# Side-chain changes in a nanobody against a Shewanella acetyltransferase

The target was a GCN5-related N-acetyltransferase from Shewanella. Its binding site combined a helical surface with neighbouring strands and loops, and displayed aromatic, polar and charged side chains.

Target sequence: MDGLQLTSLELKAHSEADLPFLLQLYTSVRRDEFAAANWPESQLNLFLSEQFSAQYRYYCQHYSTDRFDIIYYQNQAVGRLFVDYWLDENQEIRIVDISLMPEYRGIGIASCLLEQLFIEAETLGLTVSIHVERNNPARALYERLGFKLKTQTDEVYLLMEWQAAS

Starting nanobody sequence: EVQLVESGGRLVRTGGSLRLSCAASGFIFSDGFMGWFRQAPGKEREVVAAIGASVGRTWHADSVKGRFTISRDNAKNTVYLQMNSLKPEDTAVYYCAADAYDVDGRLWERYWGQGTQVTVSS

Predicted starting complex, target first:
């Protein structure tokens, strides 16, 4: 076991009380993209806060949020797993967003949670989908877990899909 | 369906000025940013300037502050980059970018134009 204790993983529905953590998580994912601008820390934080708020508002306006969960590991918030169930049209579970704080990457948390999601999808007769940037390192993980290219959205993004074994 | 089309890149002399335009279509402008990134050969793409959709707050990279100004014309769904006092190190492909919601695909993603080349000669 590469440092992962499965009994220490838990998903809990997010609430407004989690927004400071979600902003911290968002910032940890995005800040390096803007490092070359050399902004004062306060300006970088203002910029990222505005972008997080815009993303979060649109997620809540355009998805059902019942399964917008905070990932807890060893009683500590370590990430988010936001999914939406598209039962009427696409018969799929859409992964809206999955991310982890840097110190919790690479120890199997995402794999474990995605495998649990696959079990649920198989039980419900659904596929699982995610949009991934072509050059995102996590693409290798999704391919290893059985996601396959479904649609190339453009030169940058891929729609990937997991289906239960036939 | 989301489209960002840059124009205006060309060869200019050191000290010159240039205005880039980015026409946007296929999405609803909201509180996300639009902006300009650039990529010089052999270097990573870096942000140059960004502008908020509704309030018009702007951010400029330290290397271009005082020389470049981002602006937008909401009636035309167009973002501009006014580039003054150009230097050889400003030579790059300039990309328009937006974080936006594509209602057809239900995607909140980063979208990019194809880029426009700016070359600053001595």
């Amino acid at each position: 076991m590469d440092g992962l204790q499965l009994t220490s993983l838990e998903l809990k529905a997010h609430s407004e009380a989690d927004l400071p953590f979600l902003l911290q998580l968002y910032t940890s994912v995005r800040r390096d993209e803007f490092a070359a601008a050399n902004w004062p820390e306060s300006q970088l934080n203002l910029f990222l806060s505005e972008q997080f708020s815009a993303q979060y508002r649109y997620y809540c306006q355009h998805y059902s949020t019942d399964r917008f969960d905070i990932i807890y590991y060893q009683n500590q918030a370590v990430g988010r797993l936001f999914v939406d169930y598209w039962l009427d049209e696409n018969q799929e579970i859409r992964i809206v967003d999955i991310s982890l704080m840097p110190e919790y990457r690479g120890i199997g948390i995402a794999s474990c949670l995605l495998e649990q999601l696959f079990i649920e999808a198989e039980t419900l007769g659904l596929t699982v989908s995610i949009h991934v940037e072509r050059n995102n390192p996590a693409r290798a993980l999704y391919e290893r877990l059985g996601f396959k290219l479904k649609t190339q959205t453009d030169e940058v993004y891929l729609l990937m899909e997991w289906q239960a074994a036939s | 369906e989301v489209q960002l089309v840059e124009s205006g890149g060309r060869l200019v002399r050191t000290g010159g000025s240039l205005r880039l335009s980015c026409a946007a279509s296929g999405f609803i402008f909201s509180d996300g940013f639009m902006g300009w990134f650039r990529q010089a050969p052999g270097k990573e793409r870096e942000v140059v300037a960004a502008i908020g959709a509704s309030v018009g707050r702007t951010w400029h990279a330290d290397s271009v502050k005082g020389r470049f100004t981002i602006s937008r014309d909401n009636a035309k769904n167009t973002v501009y980059l006014q580039m003054n006092s150009l230097k050889p190190e400003d030579t790059a492909v300039y990309y328009c970018a937006a974080d936006a919601y594509d209602v057809d695909g239900r995607l909140w993603e980063r979208y990019w134009g194809q880029g426009t080349q700016v070359t600053v000669s001595s």

Residues are numbered sequentially along each chain, not by an antibody convention. All structures and effects came from comparing computed models, and none was measured. Each candidate made one change to the baseline, the best design up to that point.

## W108R

Replacing W108 in the binder's CDR3 loop with arginine was predicted to hold the target far more weakly. The tryptophan had rested against target helix residues A54, Q55 and Y58, whereas the candidate could not be placed reliably. A flexible, charged chain was probably a poor substitute for a flat ring. The baseline kept W108.

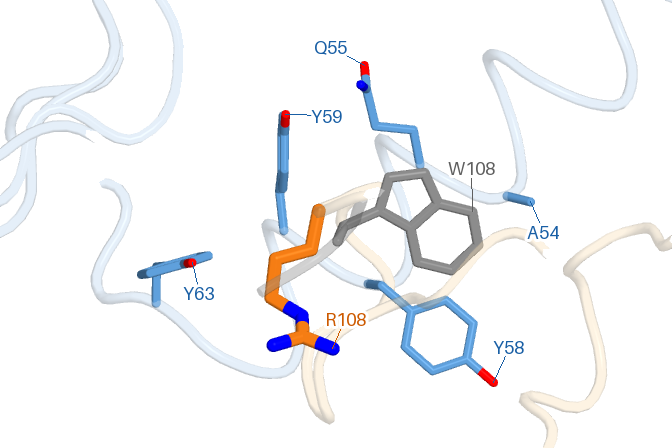
W108R laid onto the baseline pose, with the old side chain gray, the new one orange and target A54, Q55, Y58, Y59 and Y63 blue. Each close-up shows one of several predicted models, with close polar atoms joined by dashes; a bond that most other predictions lack is treated as absent in the text.

## G105I

For G105I in CDR3, the prediction was better binding, and this candidate became the baseline. Glycine had made no lasting contact, but isoleucine reached target T153, plausibly covering surface left bare before. Binder D31 also gained packing and a hydrogen bond with target Y58.

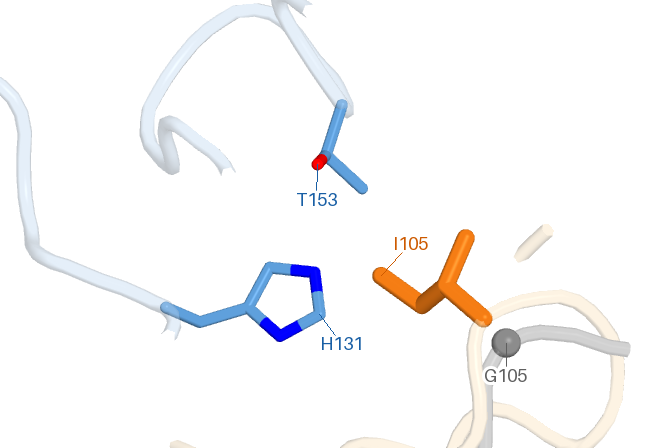
G105I beside target H131 and T153.

## R110M

The binder with R110M in CDR3 roughly matched the baseline in predicted binding and was set aside. Arginine had formed a salt bridge with target E33 and a backbone hydrogen bond to Y157, while lying near the target's positive R30. Methionine only grazed these residues, so lost attraction and relieved repulsion may have cancelled.

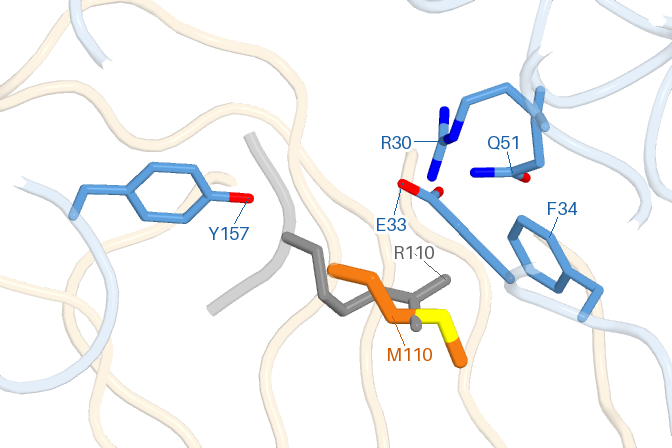
R110M among target R30, E33, F34 and Y157.

## Y101Q

With Y101Q in CDR3, the target was expected to be held more weakly, so tyrosine stayed. Its ring had touched target Y58 and H62, but glutamine reached only Y58, and binder D31 lost its contacts there. The broad ring apparently spanned the two target residues better than a slender amide.

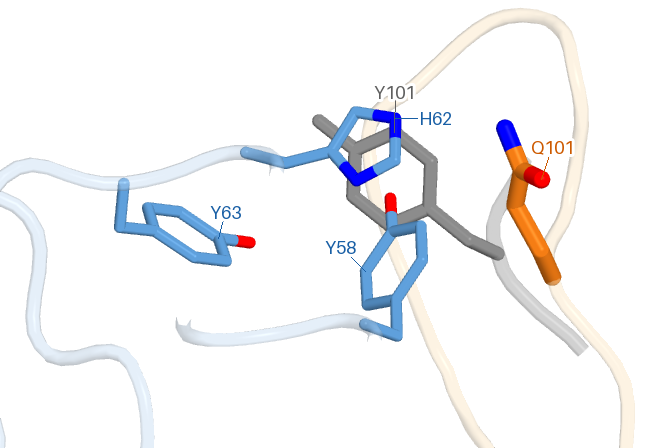
Y101Q near target Y58, H62 and Y63.

## D99K

The computed verdict on D99K in CDR3 was far worse, and the change was rejected. Aspartate had made a salt bridge with target R30 and a hydrogen bond to target Q51. Lysine gave no dependable model of the complex, perhaps because it turned attraction to R30 into repulsion.

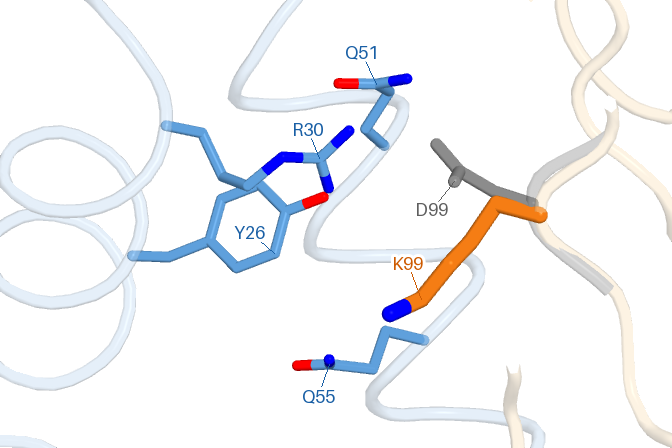
D99K laid onto the baseline pose, with target Y26, R30, Q51 and Q55.

## D99S

The binder with D99S was predicted to fall far short of the baseline, and its placement was also uncertain. Serine would not repel target R30, but could not form the salt bridge either. Together, the two changes suggested that the negative charge itself mattered, and D99 remained.

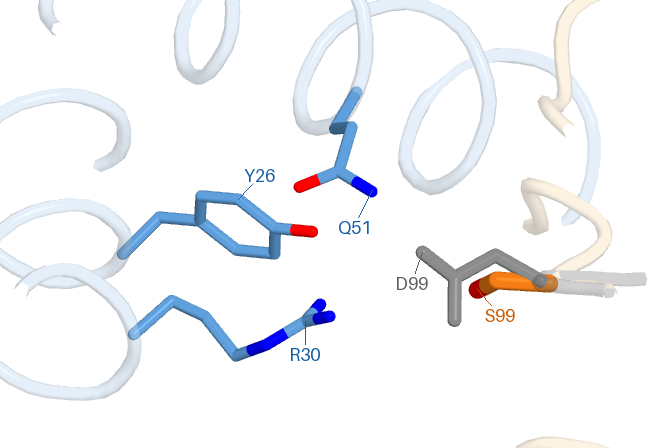
D99S laid onto the baseline pose, with target Y26, R30 and Q51.

## Y101I

Adopting Y101I was predicted to loosen the hold on the target, so the baseline stood. Like glutamine, isoleucine kept target Y58 but lost H62, and binder D31 lost its hydrogen bond. Hydrophobicity alone did not seem to replace tyrosine's reach.

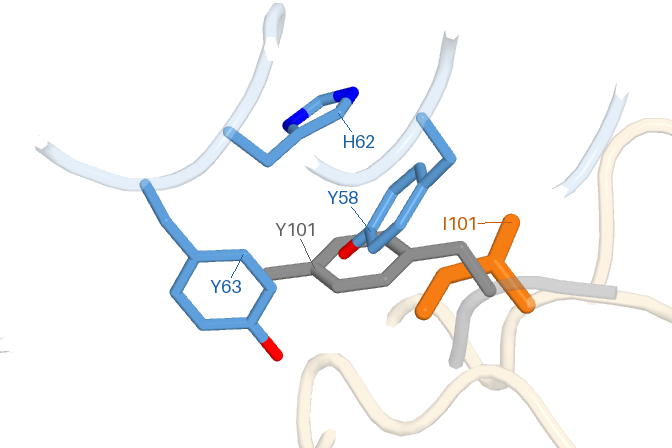
Y101I near target Y58, H62 and Y63.

## Y111W

For Y111W in CDR3, the prediction was little difference, and tyrosine was retained. Either ring lay against target Y157, so the larger one apparently found nothing more to grip.

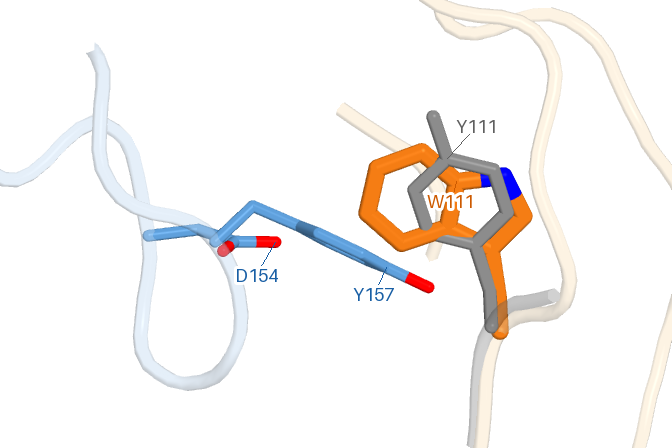
Y111W beside target D154 and Y157.

## D31V

The binder with D31V in CDR1 was modelled as about equal to the baseline and was not carried forward. Valine still touched target Y58 but gave up aspartate's hydrogen bond to it. That bond may have been dispensable, or offset by new ones from binder F33 and W59 to target Q51 and Q43, respectively.

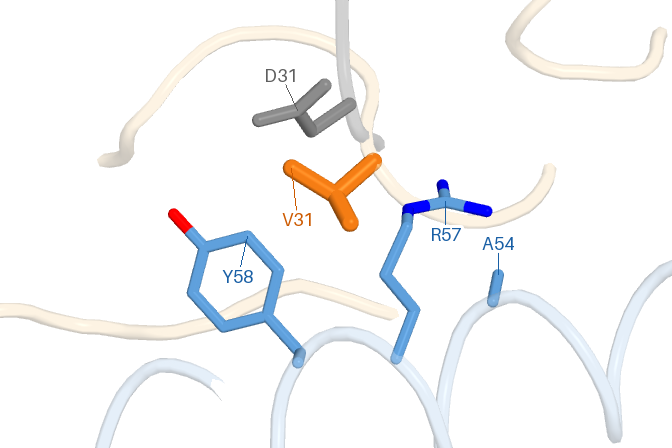
D31V facing target A54, R57 and Y58.

## V103Y

With V103Y in CDR3, the target was expected to be held more tightly, and the change joined G105I in the baseline. Valine had lacked a consistent partner, whereas tyrosine met target H62, probably because its ring extended farther. Binder I105 also gained contact with target H131.

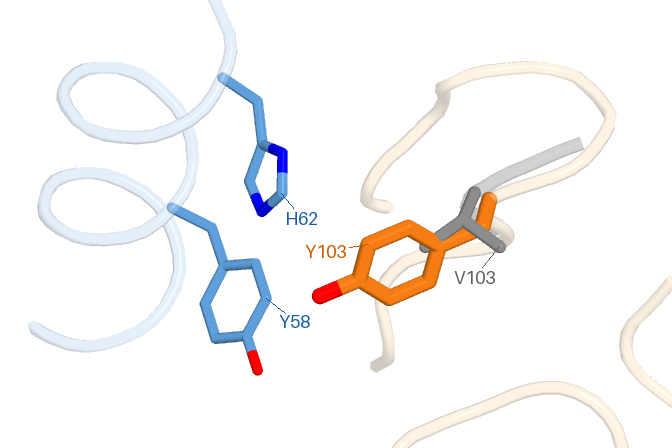
V103Y beside target Y58 and H62.

## W108F

The computed verdict on W108F was better, making it the new baseline. Phenylalanine preserved tryptophan's contacts with target A54, Q55 and Y58 and added Y59, while its backbone formed hydrogen bonds to Q55 and Y59. The smaller ring may have let the loop settle closer while still offering an aromatic face.

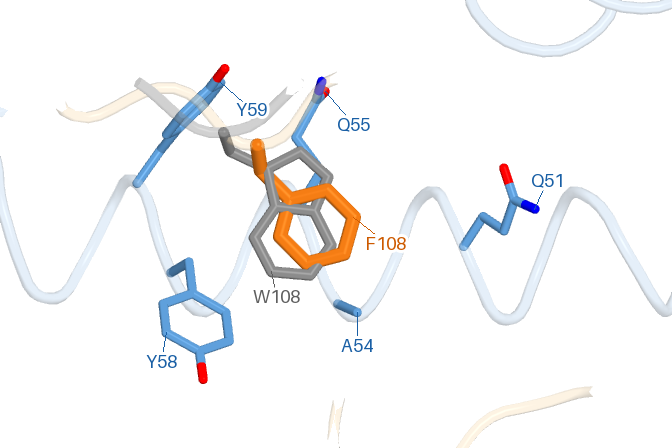
W108F against target A54, Q55, Y58 and Y59.

## F108I

The binder with F108I was predicted to trail the baseline by a wide margin and was dropped. Where phenylalanine had nestled against the target helix, isoleucine yielded no trustworthy arrangement. The site appeared to need a flat ring, which a branched hydrophobic chain could not imitate.

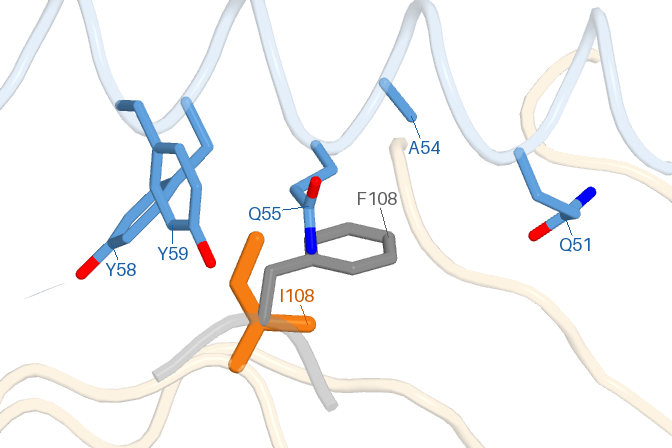
F108I with target A54, Q55, Y58 and Y59.

## F108A

Adopting F108A was predicted to weaken binding greatly, so F108 stayed. Alanine touched only target Y58, and the backbone hydrogen bonds to target Q55 and Y59 disappeared. A methyl group presumably left most of the ring's space empty.

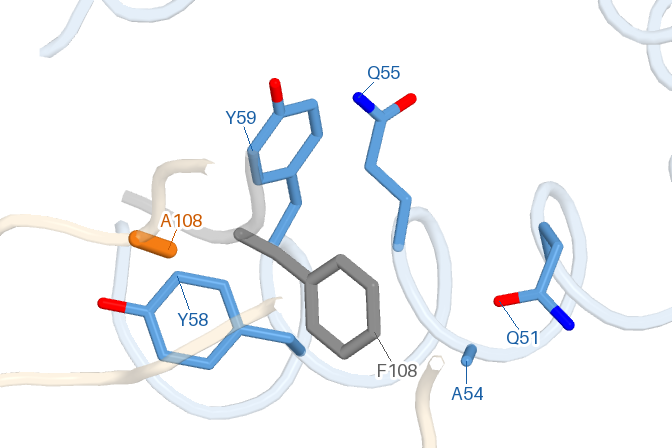
F108A with target A54, Q55, Y58 and Y59.

## L107F

For L107F in CDR3, the prediction was worse binding, and leucine was kept. Phenylalanine added target H131 to leucine's contact with Y157, but the binder shifted, and its F33 lost target E50 and A54. Making room for the ring probably cost more elsewhere than it gained locally.

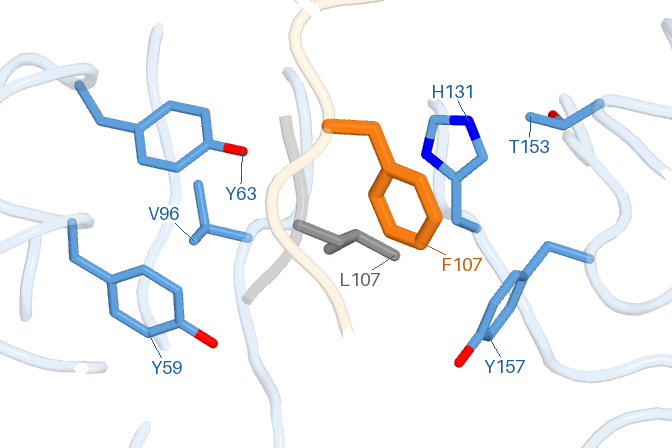
L107F among target Y59, V96, H131 and Y157.

## E109L

The binder with E109L in CDR3 fell far below the baseline in predicted binding and was discarded. Leucine removed a negative charge near the acidic target D97 and still touched Y157, so the local contacts did not explain the result. Farther away, binder F33 changed partners and binder A61 lost target A37.

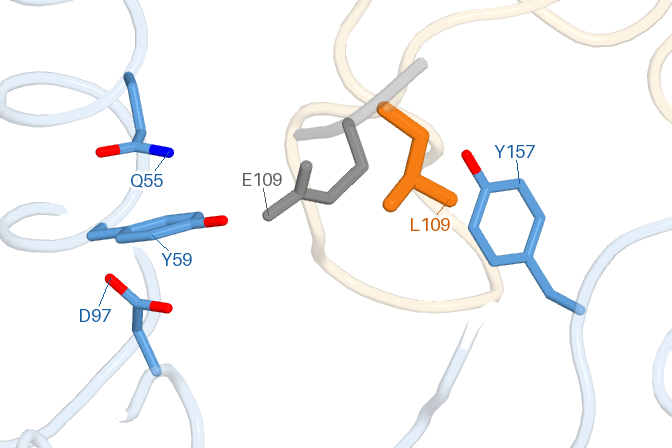
E109L near target Q55, Y59, D97 and Y157.

## I105F

With I105F, the target was expected to be held far more weakly, and isoleucine remained. Phenylalanine touched target T153 instead of H131 and Y157, and the salt bridge between binder D99 and target R30 was lost. The bulkier side chain may have displaced CDR3.

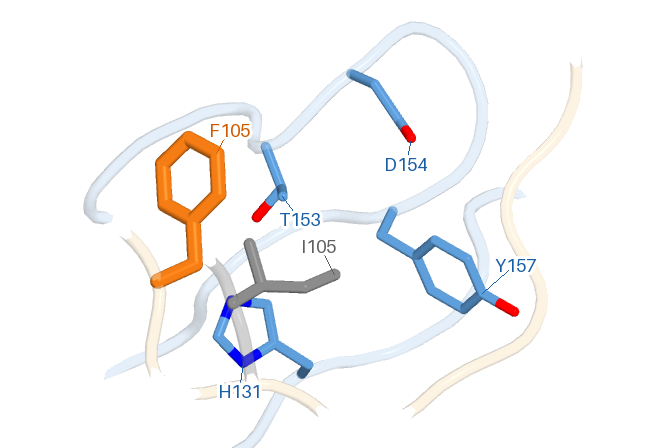
I105F beside target H131, T153, D154 and Y157.

## G105I, V103Y and W108F together

The best design carried these three changes and was predicted to bind far better than the starting nanobody, with a confidently modelled interface.

Final sequence: EVQLVESGGRLVRTGGSLRLSCAASGFIFSDGFMGWFRQAPGKEREVVAAIGASVGRTWHADSVKGRFTISRDNAKNTVYLQMNSLKPEDTAVYYCAADAYDYDIRLFERYWGQGTQVTVSS

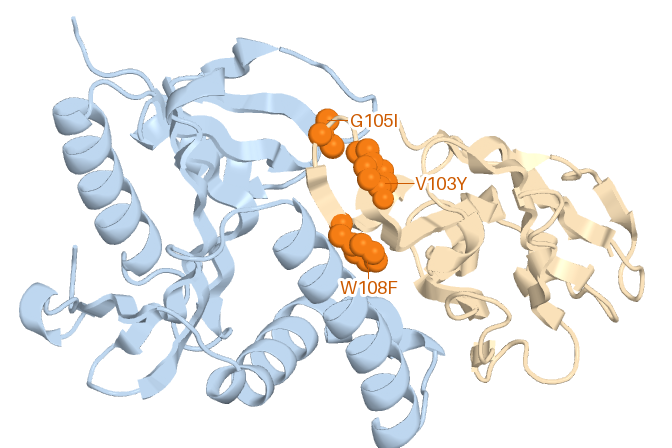
The final complex, with the target pale blue, the binder pale orange and the side chains from V103Y, G105I and W108F as orange spheres.

## What the target wanted from a binder

The predictions favored aromatic CDR3 side chains along the target helix from A54 to H62: tyrosine at binder positions 101 and 103, and phenylalanine ahead of tryptophan at 108. They also favored binder D99 opposite target R30, and the medium-sized aliphatic I105 and L107 near target H131 and Y157. Binder E109 was strongly preferred to leucine despite its acidic neighbour.

Binder F33, V47, A50, R57 and W59 covered the target's surface between F34 and A54, although their preferences went untested. Binder positions 31, 110 and 111 each tolerated the one substitution tried.

The predictions argued against removing the binder's rings at 101 or 108, removing its acids at 99 or 109, and placing phenylalanine at 105 or 107. Added bulk was favored where it reached new target surface while leaving the existing anchors in place.